Sequential mutations of an 84-residue minibinder against the Pseudomonadota protein NODE_11

Target, NODE_11 (whole genome shotgun sequence, Pseudomonadota; possibly one domain of a longer protein): MKTTVVGLITPHFLRVIDLASQAEKGVQVDWHLRNEVAATVSSLAEQYNARELLTAYVHGLQAAAKDAGTHRKRYADMLGTAASLAAQEIERLD
Starting binder, an 84-residue minibinder: HLSKSAELLYKFFRRFLSIVGEEWDRLLDAAARVIAERGLSPEEAERLYRAVRRAFFERAQRIAEEMEEELEEEEREEEEEEAA

Here is the predicted structure of the unmutated complex.
Amino acid sequence: MKTTVVGLITPHFLRVIDLASQAEKGVQVDWHLRNEVAATVSSLAEQYNARELLTAYVHGLQAAAKDAGTHRKRYADMLGTAASLAAQEIERLD
Amino acid sequence: HLSKSAELLYKFFRRFLSIVGEEWDRLLDAAARVIAERGLSPEEAERLYRAVRRAFFERAQRIAEEMEEELEEEEREEEEEEAA
């Protein structure tokens, strides 16, 4: 999990942050966000403890959205949306 | 039995987004101020944003690596304290 998992998902996290920042400025990013979340879920699903890693990913997004709070409202909403999309992708892996 | 790797991922992700998200937003705001103060053209502004994004992503990658090491060290220290 160490550097391998972090190295795999960090670029996707950075693109989500970038998309959330663009959404804060009013840019339409829905399809791009969906693609980045799906790519992250796919990468984590290949790991030996995938279900636990995917749960941590969803919970991490939810916590980050809460931490962003009312100061970055659209950013927080976008992260919450990413968490919802991730949960949907996880259900499809059944 | 709960996975340690999942706990580390959660801690990493939450701390990373807390630190990196705020820094990214501040850098984009600073770039916007430079654009306005210097009267940059749309083409110049686009080049500035691309350069800022590139530099920040490289820095964020290093932050992620350092943070992972810090979290793993914290876990080792906690395990040693519990064993004592």
């Amino acid at each position: 999990m160490k550097t391998t998992v972090v190295g795999l998902i960090t670029p996707h996290f950075l693109r989500v942050i970038d998309l959330a920042s663009q959404a804060e400025k009013g840019v339409q990013v829905d399809w791009h966000l969906r693609n980045e979340v799906a790519a992250t879920v796919s990468s984590l699903a290949e790991q030996y403890n995938a279900r636990e890693l995917l749960t941590a990913y969803v919970h991490g997004l939810q916590a980050a959205a809460k931490d962003a709070g009312t100061h970055r409202k659209r950013y927080a909403d976008m992260l919450g949306t990413a968490a919802s999309l991730a949960a949907q992708e996880i259900e499809r892996l059944d | 039995h709960l996975s340690k790797s999942a706990e580390l991922l959660y801690k990493f992700f939450r701390r990373f987004l807390s630190i990196v998200g705020e820094e990214w937003d501040r850098l984009l705001d600073a770039a916007a101020r430079v654009i306005a103060e210097r009267g940059l053209s749309p083409e110049e502004a686009e080049r500035l944003y691309r350069a800022v994004r590139r530099a920040f992503f490289e820095r964020a990658q290093r932050i992620a690596e350092e943070m992972e090491e810090e979290l793993e060290e914290e876990e080792r220290e906690e395990e040693e304290e519990e064993a004592a």

Structures and outcomes alike are computed here, not measured, and real binding may differ from what the models predict. Each design below is compared with the working design, meaning the best one so far by prediction, and replaces it only if it is predicted to bind better.

The site on the target is mostly helical. Its center is greasy, with V5, V6, I9, F13, L14, I17, L53, A56, Y57, A63 and A64, and charged or polar residues surround it: D18, R72 and S21 on one side, N49 and E52 on another, and D67 near A63 and A64. The binder meets this surface with two helices. From helix 1, L9, Y10, F12, F13, F16, L17 and W24 supply hydrophobic contact, R14 forms a salt bridge with target D67, and D25 forms one with target R72. From helix 2, F57 and A60 rest on target L14, E68 touches target V6, and R53 forms a salt bridge with target D18.

The first design carries L17M + R53A. In silico, the variant's predicted affinity is on par with that of the working design, which stays as it was. L17 sits mid-helix 1 against target I17 and A64. M17 keeps both contacts, adds L79, and its backbone hydrogen-bonds to target Y75. On helix 2, A53 loses the salt bridge that R53 makes with target D18. The new contacts of M17 may offset that loss, but the pair does not separate the two effects.

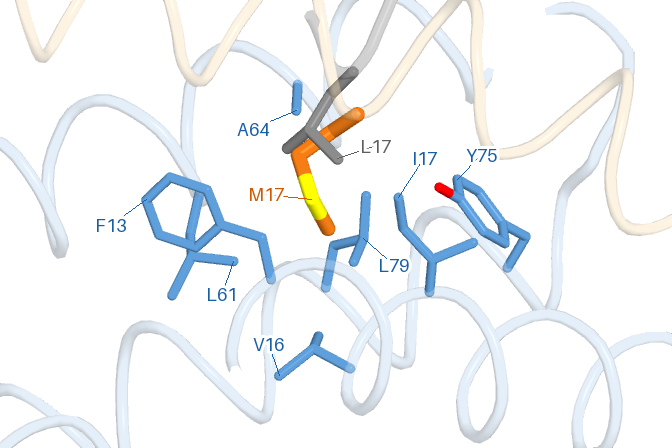
Close-up of L17M, with the old side chain in gray, the new one in orange and target residues F13, V16, I17, L61, A64, Y75 and L79 in blue. These views use one predicted model apiece and draw its polar contacts as dashes; the text counts only contacts that most of the models share.

The next design carries Y10V + F12N, both on helix 1. Once the pair is introduced, the binder becomes a weaker one by prediction, and the working design is kept. Y10 lies against target H59, G60 and A63, and F12 against target V6. With V10 and N12 in place, the model no longer settles on a reliable placement for the binder, so there are no new contacts to compare. A likely reason is the loss of two large aromatic side chains at once, one of them replaced by a polar group facing a greasy valine.

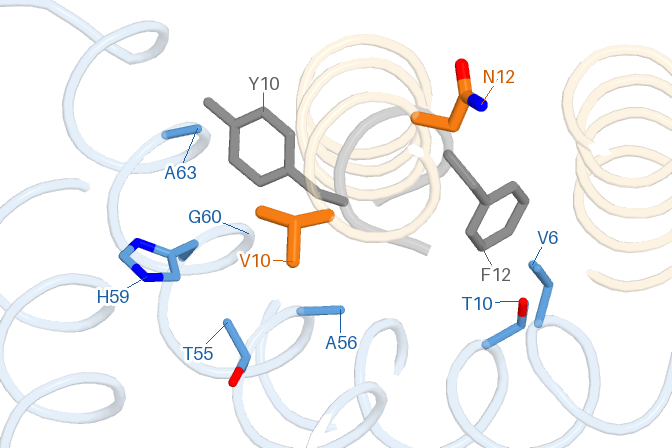
Close-up of Y10V and F12N, with target residues V6, T10, T55, A56, H59, G60 and A63.

R14N + D29Q follows. Against the target, the pair makes for an unchanged binder by prediction, and neither mutation is carried forward. R14 lies over target A63 and forms a salt bridge with target D67. N14, shorter and uncharged, loses the salt bridge and keeps only a faint contact with A63. D29, further along helix 1, has no lasting contact before or after its change to Q29. The salt bridge from R14 therefore appears to contribute little on balance, though F16 also gains contact with target F13 in this model.

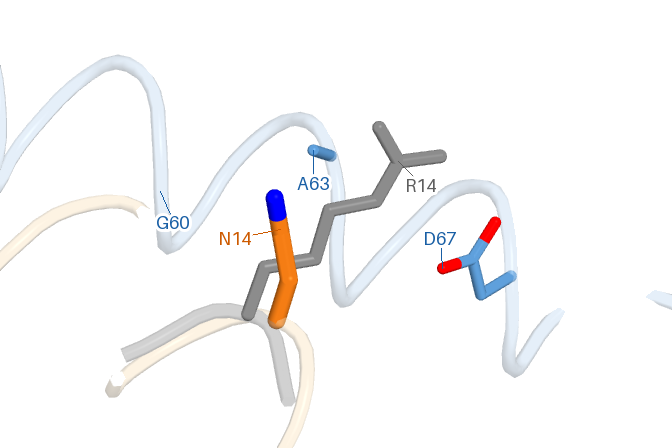
Close-up of R14N, with target residues G60, A63 and D67.

The next design carries a single mutation, S18T, on helix 1. The variant shows improved predicted binding to the target and becomes the working design. S18 has no lasting contact with the target, whereas T18 hydrogen-bonds to target D67. Threonine keeps the hydroxyl of serine and adds a methyl group, which suits a position beside both an acid and small hydrophobic residues. F16 also gains contact with target F13 and I17, while W24 loses its hydrogen bond to target S21, so the new bond at position 18 may be only part of the reason.

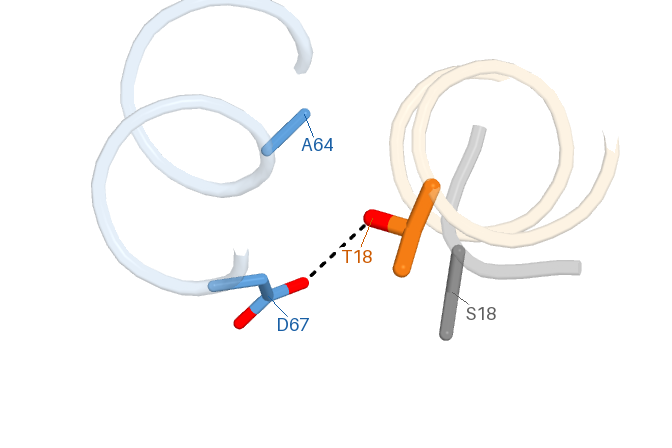
Close-up of S18T, with target residues A64 and D67.

S5E + A6L comes next, near the start of helix 1. In silico, the variant's predicted affinity improves over that of the working design, and both mutations are carried forward. S5 only grazes target E52, while E5 hydrogen-bonds to target N49. A6 touches target E52, and the larger L6 reaches T55 and A56 as well. The added reach of both side chains plausibly helps, but the two changes arrive together and neither can be credited alone.

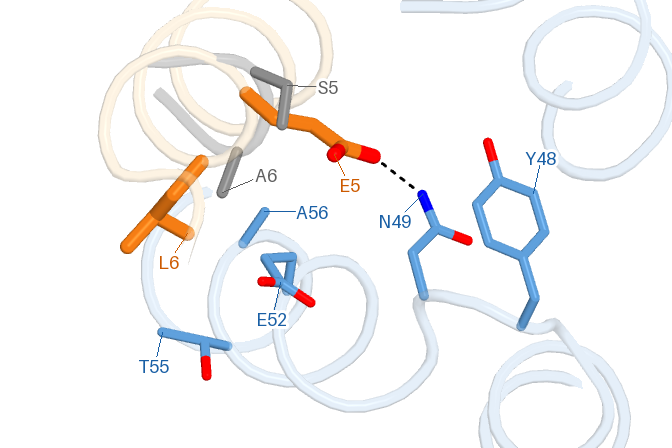
Close-up of S5E and A6L, with target residues Y48, N49, E52, T55 and A56.

The next design carries F12I + V20S on helix 1. Once the pair is introduced, the binder becomes a much weaker one by prediction, and the working design stays. F12 covers target M1 and V6, and I12 holds no lasting contact with either. V20 rests on target I17, which the small, polar S20 only grazes. Isoleucine is hydrophobic too, so greasiness alone does not seem to replace the larger aromatic ring at position 12, although V20S may share in the loss.

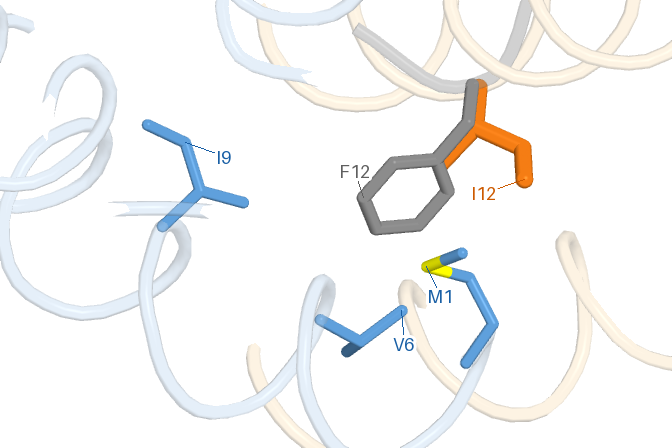
Close-up of F12I, with target residues M1, V6 and I9.

F13Y + F56H is tried next, one mutation on each helix. Against the target, the pair makes for a far worse binder by prediction and is not kept. F13 sits among target I9, F13, A56 and Y57, and F56 rests on target L14. With Y13 and H56, no dependable placement of the binder emerges. Both changes bring polar groups to hydrophobic surroundings, which probably costs binding, but the design does not show which one matters more.

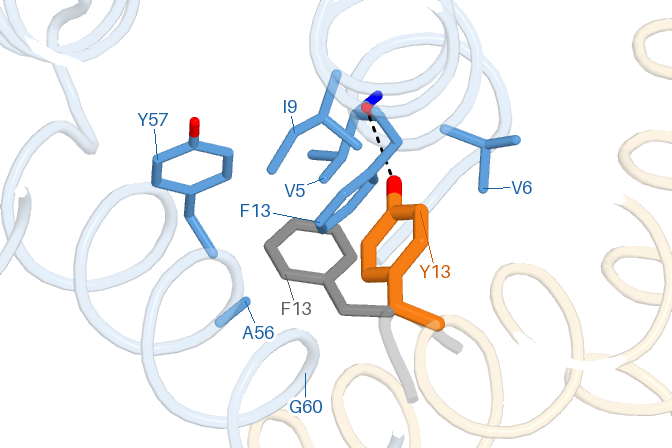
Close-up of F13Y, with target residues V5, V6, I9, F13, A56, Y57 and G60.

The next design carries A60E + E65D on helix 2. The variant shows strongly reduced predicted binding to the target, and the working design is unchanged. A60 is a small residue lying on target L14, and E65 only grazes target V6. After the change, the model cannot place the binder with any certainty. A larger, charged side chain facing a leucine is a plausible cause, while E65D is the milder change because it keeps the charge.

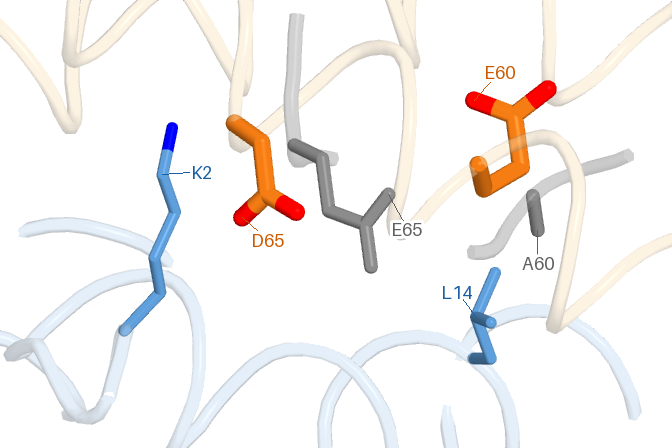
Close-up of A60E and E65D, with target residues K2 and L14.

L2H alters the N-terminal end of helix 1. In silico, the variant's predicted affinity is on par with that of the working design, which is retained. Neither L2 nor H2 holds a lasting contact with the target, which fits the absence of any clear effect.

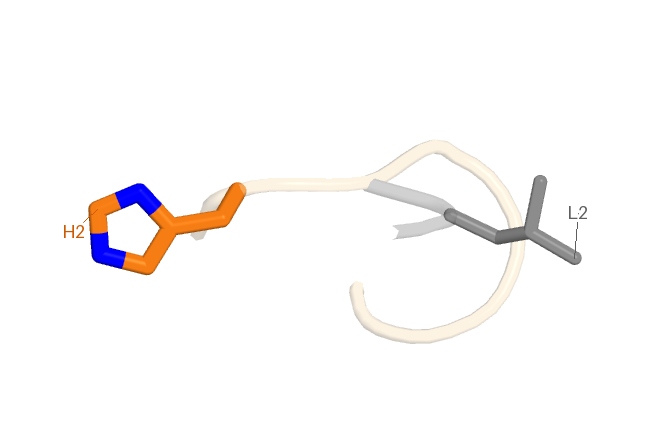
Close-up of L2H, with the old binder laid onto the new pose; no target residue is close enough to be drawn.

D29M, also on helix 1, is the next mutation. Once it is introduced, the binder becomes neither tighter nor weaker by prediction, and D29 stays. In the working design D29 forms a salt bridge with target K25, and M29, having no charge, touches nothing steadily. The loss of this salt bridge appears to cost little, much as D29Q made no visible difference earlier alongside R14N.

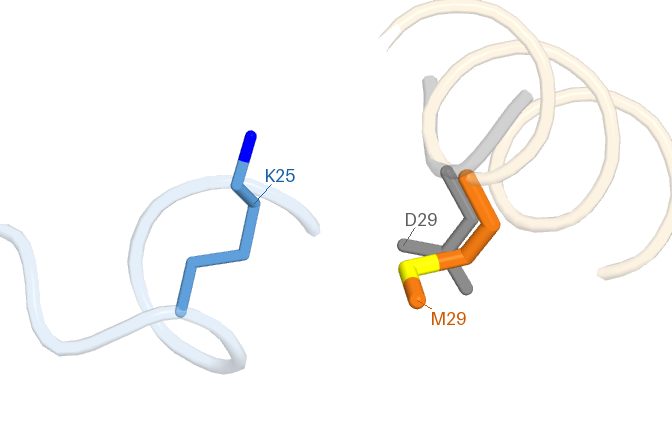
Close-up of D29M, with target residue K25.

T18N + E22D follows on helix 1. Against the target, the pair makes for a worse binder by prediction, so T18 and E22 remain. N18 still hydrogen-bonds to target D67, still lies against it, and adds contact with target A64. D22 forms a salt bridge with target R72, which E22 only grazes. The local contacts thus look as good as before and do not explain the decline. Elsewhere, F16 loses target I17 and D25 loses a salt bridge with target K25, which may contribute.

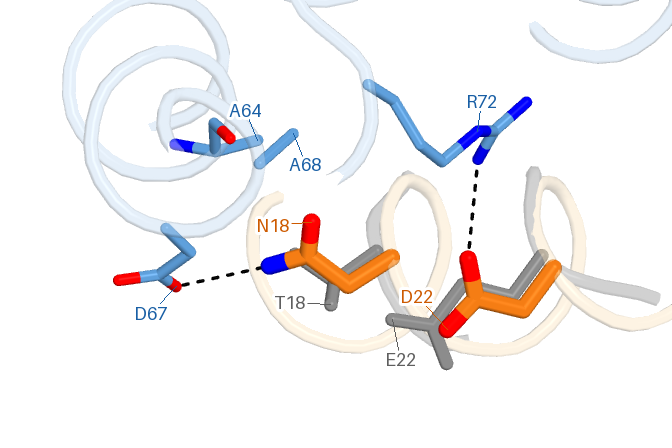
Close-up of T18N and E22D, with target residues A64, D67, A68 and R72.

The next design carries Y10F + E68F. The variant shows improved predicted binding to the target, and both mutations enter the working design. F10 keeps the contacts of Y10 with target H59, G60 and A63 but drops the hydroxyl. On helix 2, E68 lies on target M1 and V6, and F68 lies on K2 and V6. An uncharged ring should suit V6 better than an acid does, though the gain belongs to the pair. It comes even as L6 gives up its contacts with target T55 and A56.

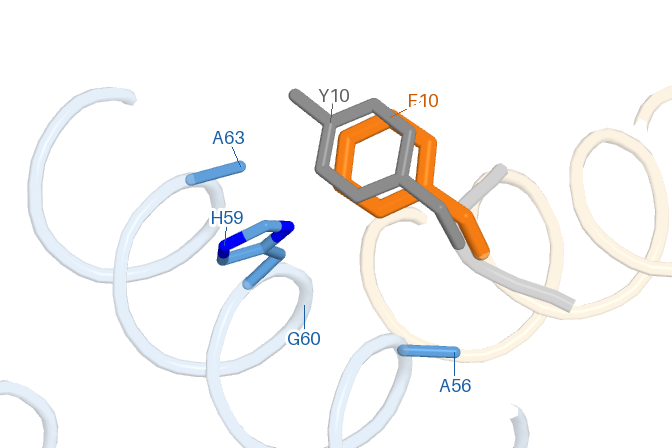
Close-up of Y10F, with target residues A56, H59, G60 and A63.

W24I + D25W changes two neighbors on helix 1. In silico, the variant's predicted affinity declines relative to that of the working design, which is kept. W24 covers target I17 and D18 and hydrogen-bonds to D18, whereas I24 touches only I17. D25 forms salt bridges with target K25 and R72, whereas W25 lies on A20, S21 and E24. The pair loses both a hydrogen bond and paired charges, which probably outweighs the new contact from W25.

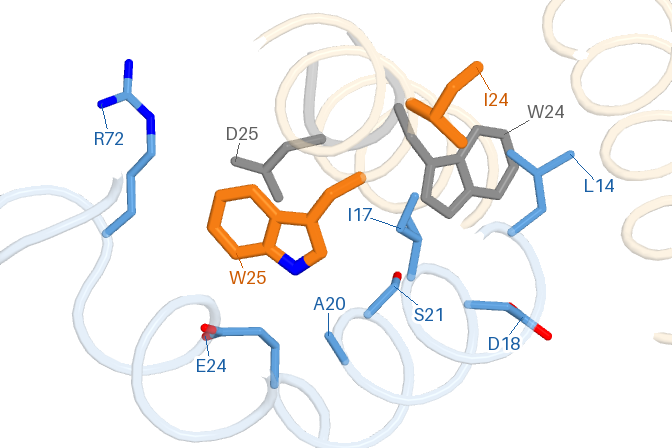
Close-up of W24I and D25W, with target residues L14, I17, D18, A20, S21, E24 and R72.

F56L + Q61N comes next, on helix 2. Once the pair is introduced, the binder becomes a weaker one by prediction, and F56 and Q61 are retained. F56 rests on target L14, and the smaller L56 makes no lasting contact. Q61 grazes target G7 and T10, and the shorter N61 grazes T10 and P11 instead. The lost contact with L14 is the clearer change, so the reduced size at position 56 is a likely factor.

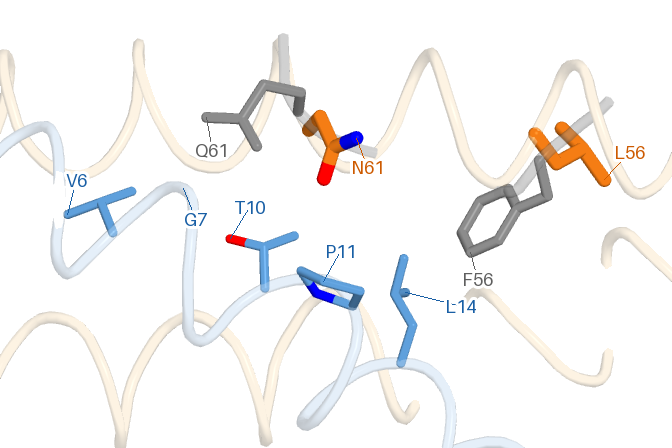
Close-up of F56L and Q61N, with target residues V6, G7, T10, P11 and L14.

The next design carries L6A + A31L on helix 1. Against the target, the pair makes for an unchanged binder by prediction, and the working design keeps L6 and A31. Both L6 and A6 touch target E52, and position 31 has no lasting contact in either form. L6 therefore looks dispensable in this context, unless A31L hides a small cost.

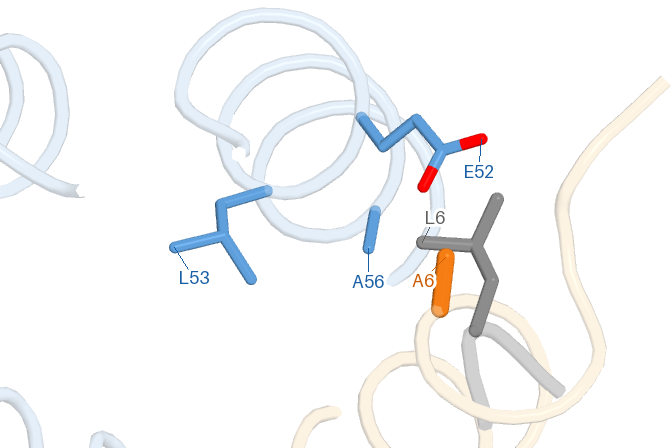
Close-up of L6A, with target residues E52, L53 and A56.

F10L + E65K follows. The variant shows unchanged predicted binding to the target, and neither mutation is carried forward. F10 lies on target H59, G60 and A63, while L10 keeps H59, loses the other two and gains A56. On helix 2, E65 grazes target V6, and K65 has no lasting contact. Leucine is still large and greasy, which may be why position 10 tolerates it.

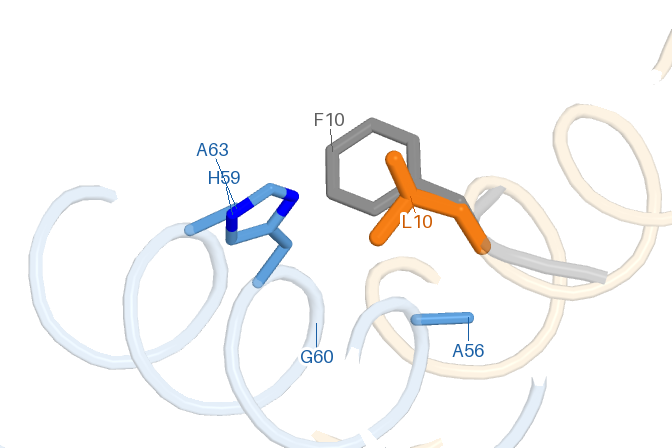
Close-up of F10L, with target residues A56, H59, G60 and A63.

The next design carries F12P + E72D. In silico, the variant's predicted affinity falls far below that of the working design, which stays in place. F12 rests on target V6, and P12 has no lasting contact. On helix 2, E72 forms a salt bridge with target K2, while D72 hydrogen-bonds to target T3. F13 also loses target A56 and Y57. Proline tends to disrupt helices, so a disturbed helix 1 is a reasonable inference, though E72D is changed as well.

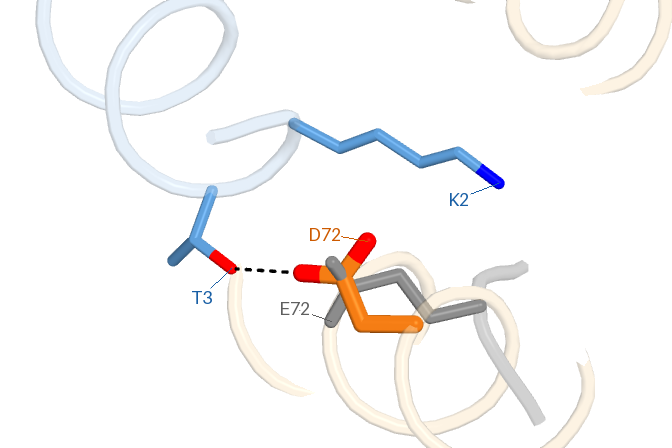
Close-up of E72D, with the old binder laid onto the new pose and target residues K2 and T3.

R53K changes a single residue on helix 2. Once it is introduced, the binder becomes a tighter one by prediction, and K53 enters the working design. Both R53 and K53 form a salt bridge with target D18, so that contact does not explain the gain. Other contacts do appear: F13 reaches target L53, W24 reaches target L14, and the side chain of Q61 hydrogen-bonds to the backbone of target G7. Why this swap should bring them about is not clear from the model.

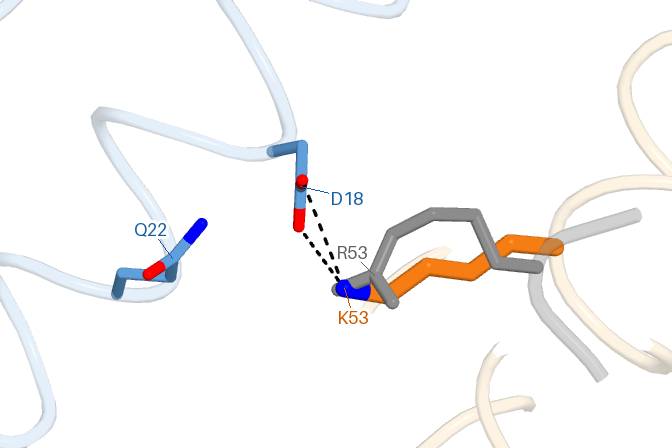
Close-up of R53K, with target residues D18 and Q22.

L28F + E65P follows, with one mutation on each helix. Against the target, the pair makes for a far worse binder by prediction and is not kept. L28 grazes target D18 and S21, while F28 lies on target L14. E65 grazes target V6, and P65 has no lasting contact. L9 and F13 both lose target V5, and F13 also loses target L53. Proline within helix 2 is a plausible source of the damage, but L28F cannot be excluded.

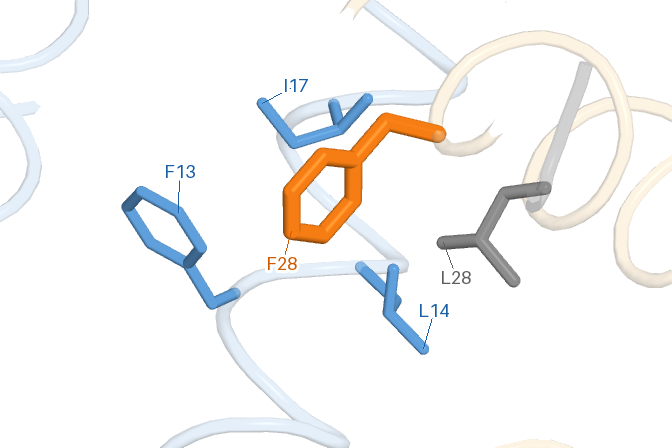
Close-up of L28F, with the old binder laid onto the new pose and target residues F13, L14 and I17.

The best design overall is thus the one reached with R53K. It carries S5E, A6L, Y10F, S18T, R53K and E68F, and it is predicted to bind far better than the starting design, with a confidently modelled interface.

Final binder: HLSKELELLFKFFRRFLTIVGEEWDRLLDAAARVIAERGLSPEEAERLYRAVKRAFFERAQRIAEEMFEELEEEEREEEEEEAA

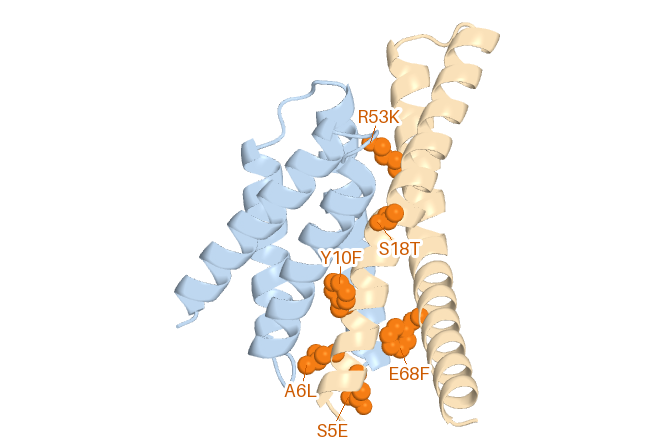
The whole final complex, with the target in pale blue, the binder in pale orange and the side chains that differ from the start shown as orange spheres.

Taken together, the predictions favor a binder that covers the greasy center of this target with large hydrophobic side chains. On helix 1, F12 faces target V6, and designs with asparagine, isoleucine or proline there are all predicted to be weaker, though each carries a second mutation. F13 sits among target V5, I9, F13, L53, A56 and Y57, and its one change, to tyrosine, comes with a large predicted loss shared with F56H. Position 10, beside target H59, accepts tyrosine, phenylalanine or leucine; valine appears only in a weaker pair. On helix 2, F56 and A60 meet target L14. The predictions favor phenylalanine at 56 and a small residue at 60, with the same doubt about paired mutations.

Around this center, polar contacts seem to matter unevenly. Threonine at 18, beside target D67, is favored on its own over serine. Lysine at 53, facing target D18, is favored on its own over arginine. W24 and D25, near target D18 and R72, are best left together on present evidence. By contrast, changes at R14 and D29 remove salt bridges without a clear predicted cost, and position 2 tolerates histidine. What the predictions advise against is polar or charged groups facing the hydrophobic center, and proline within either helix.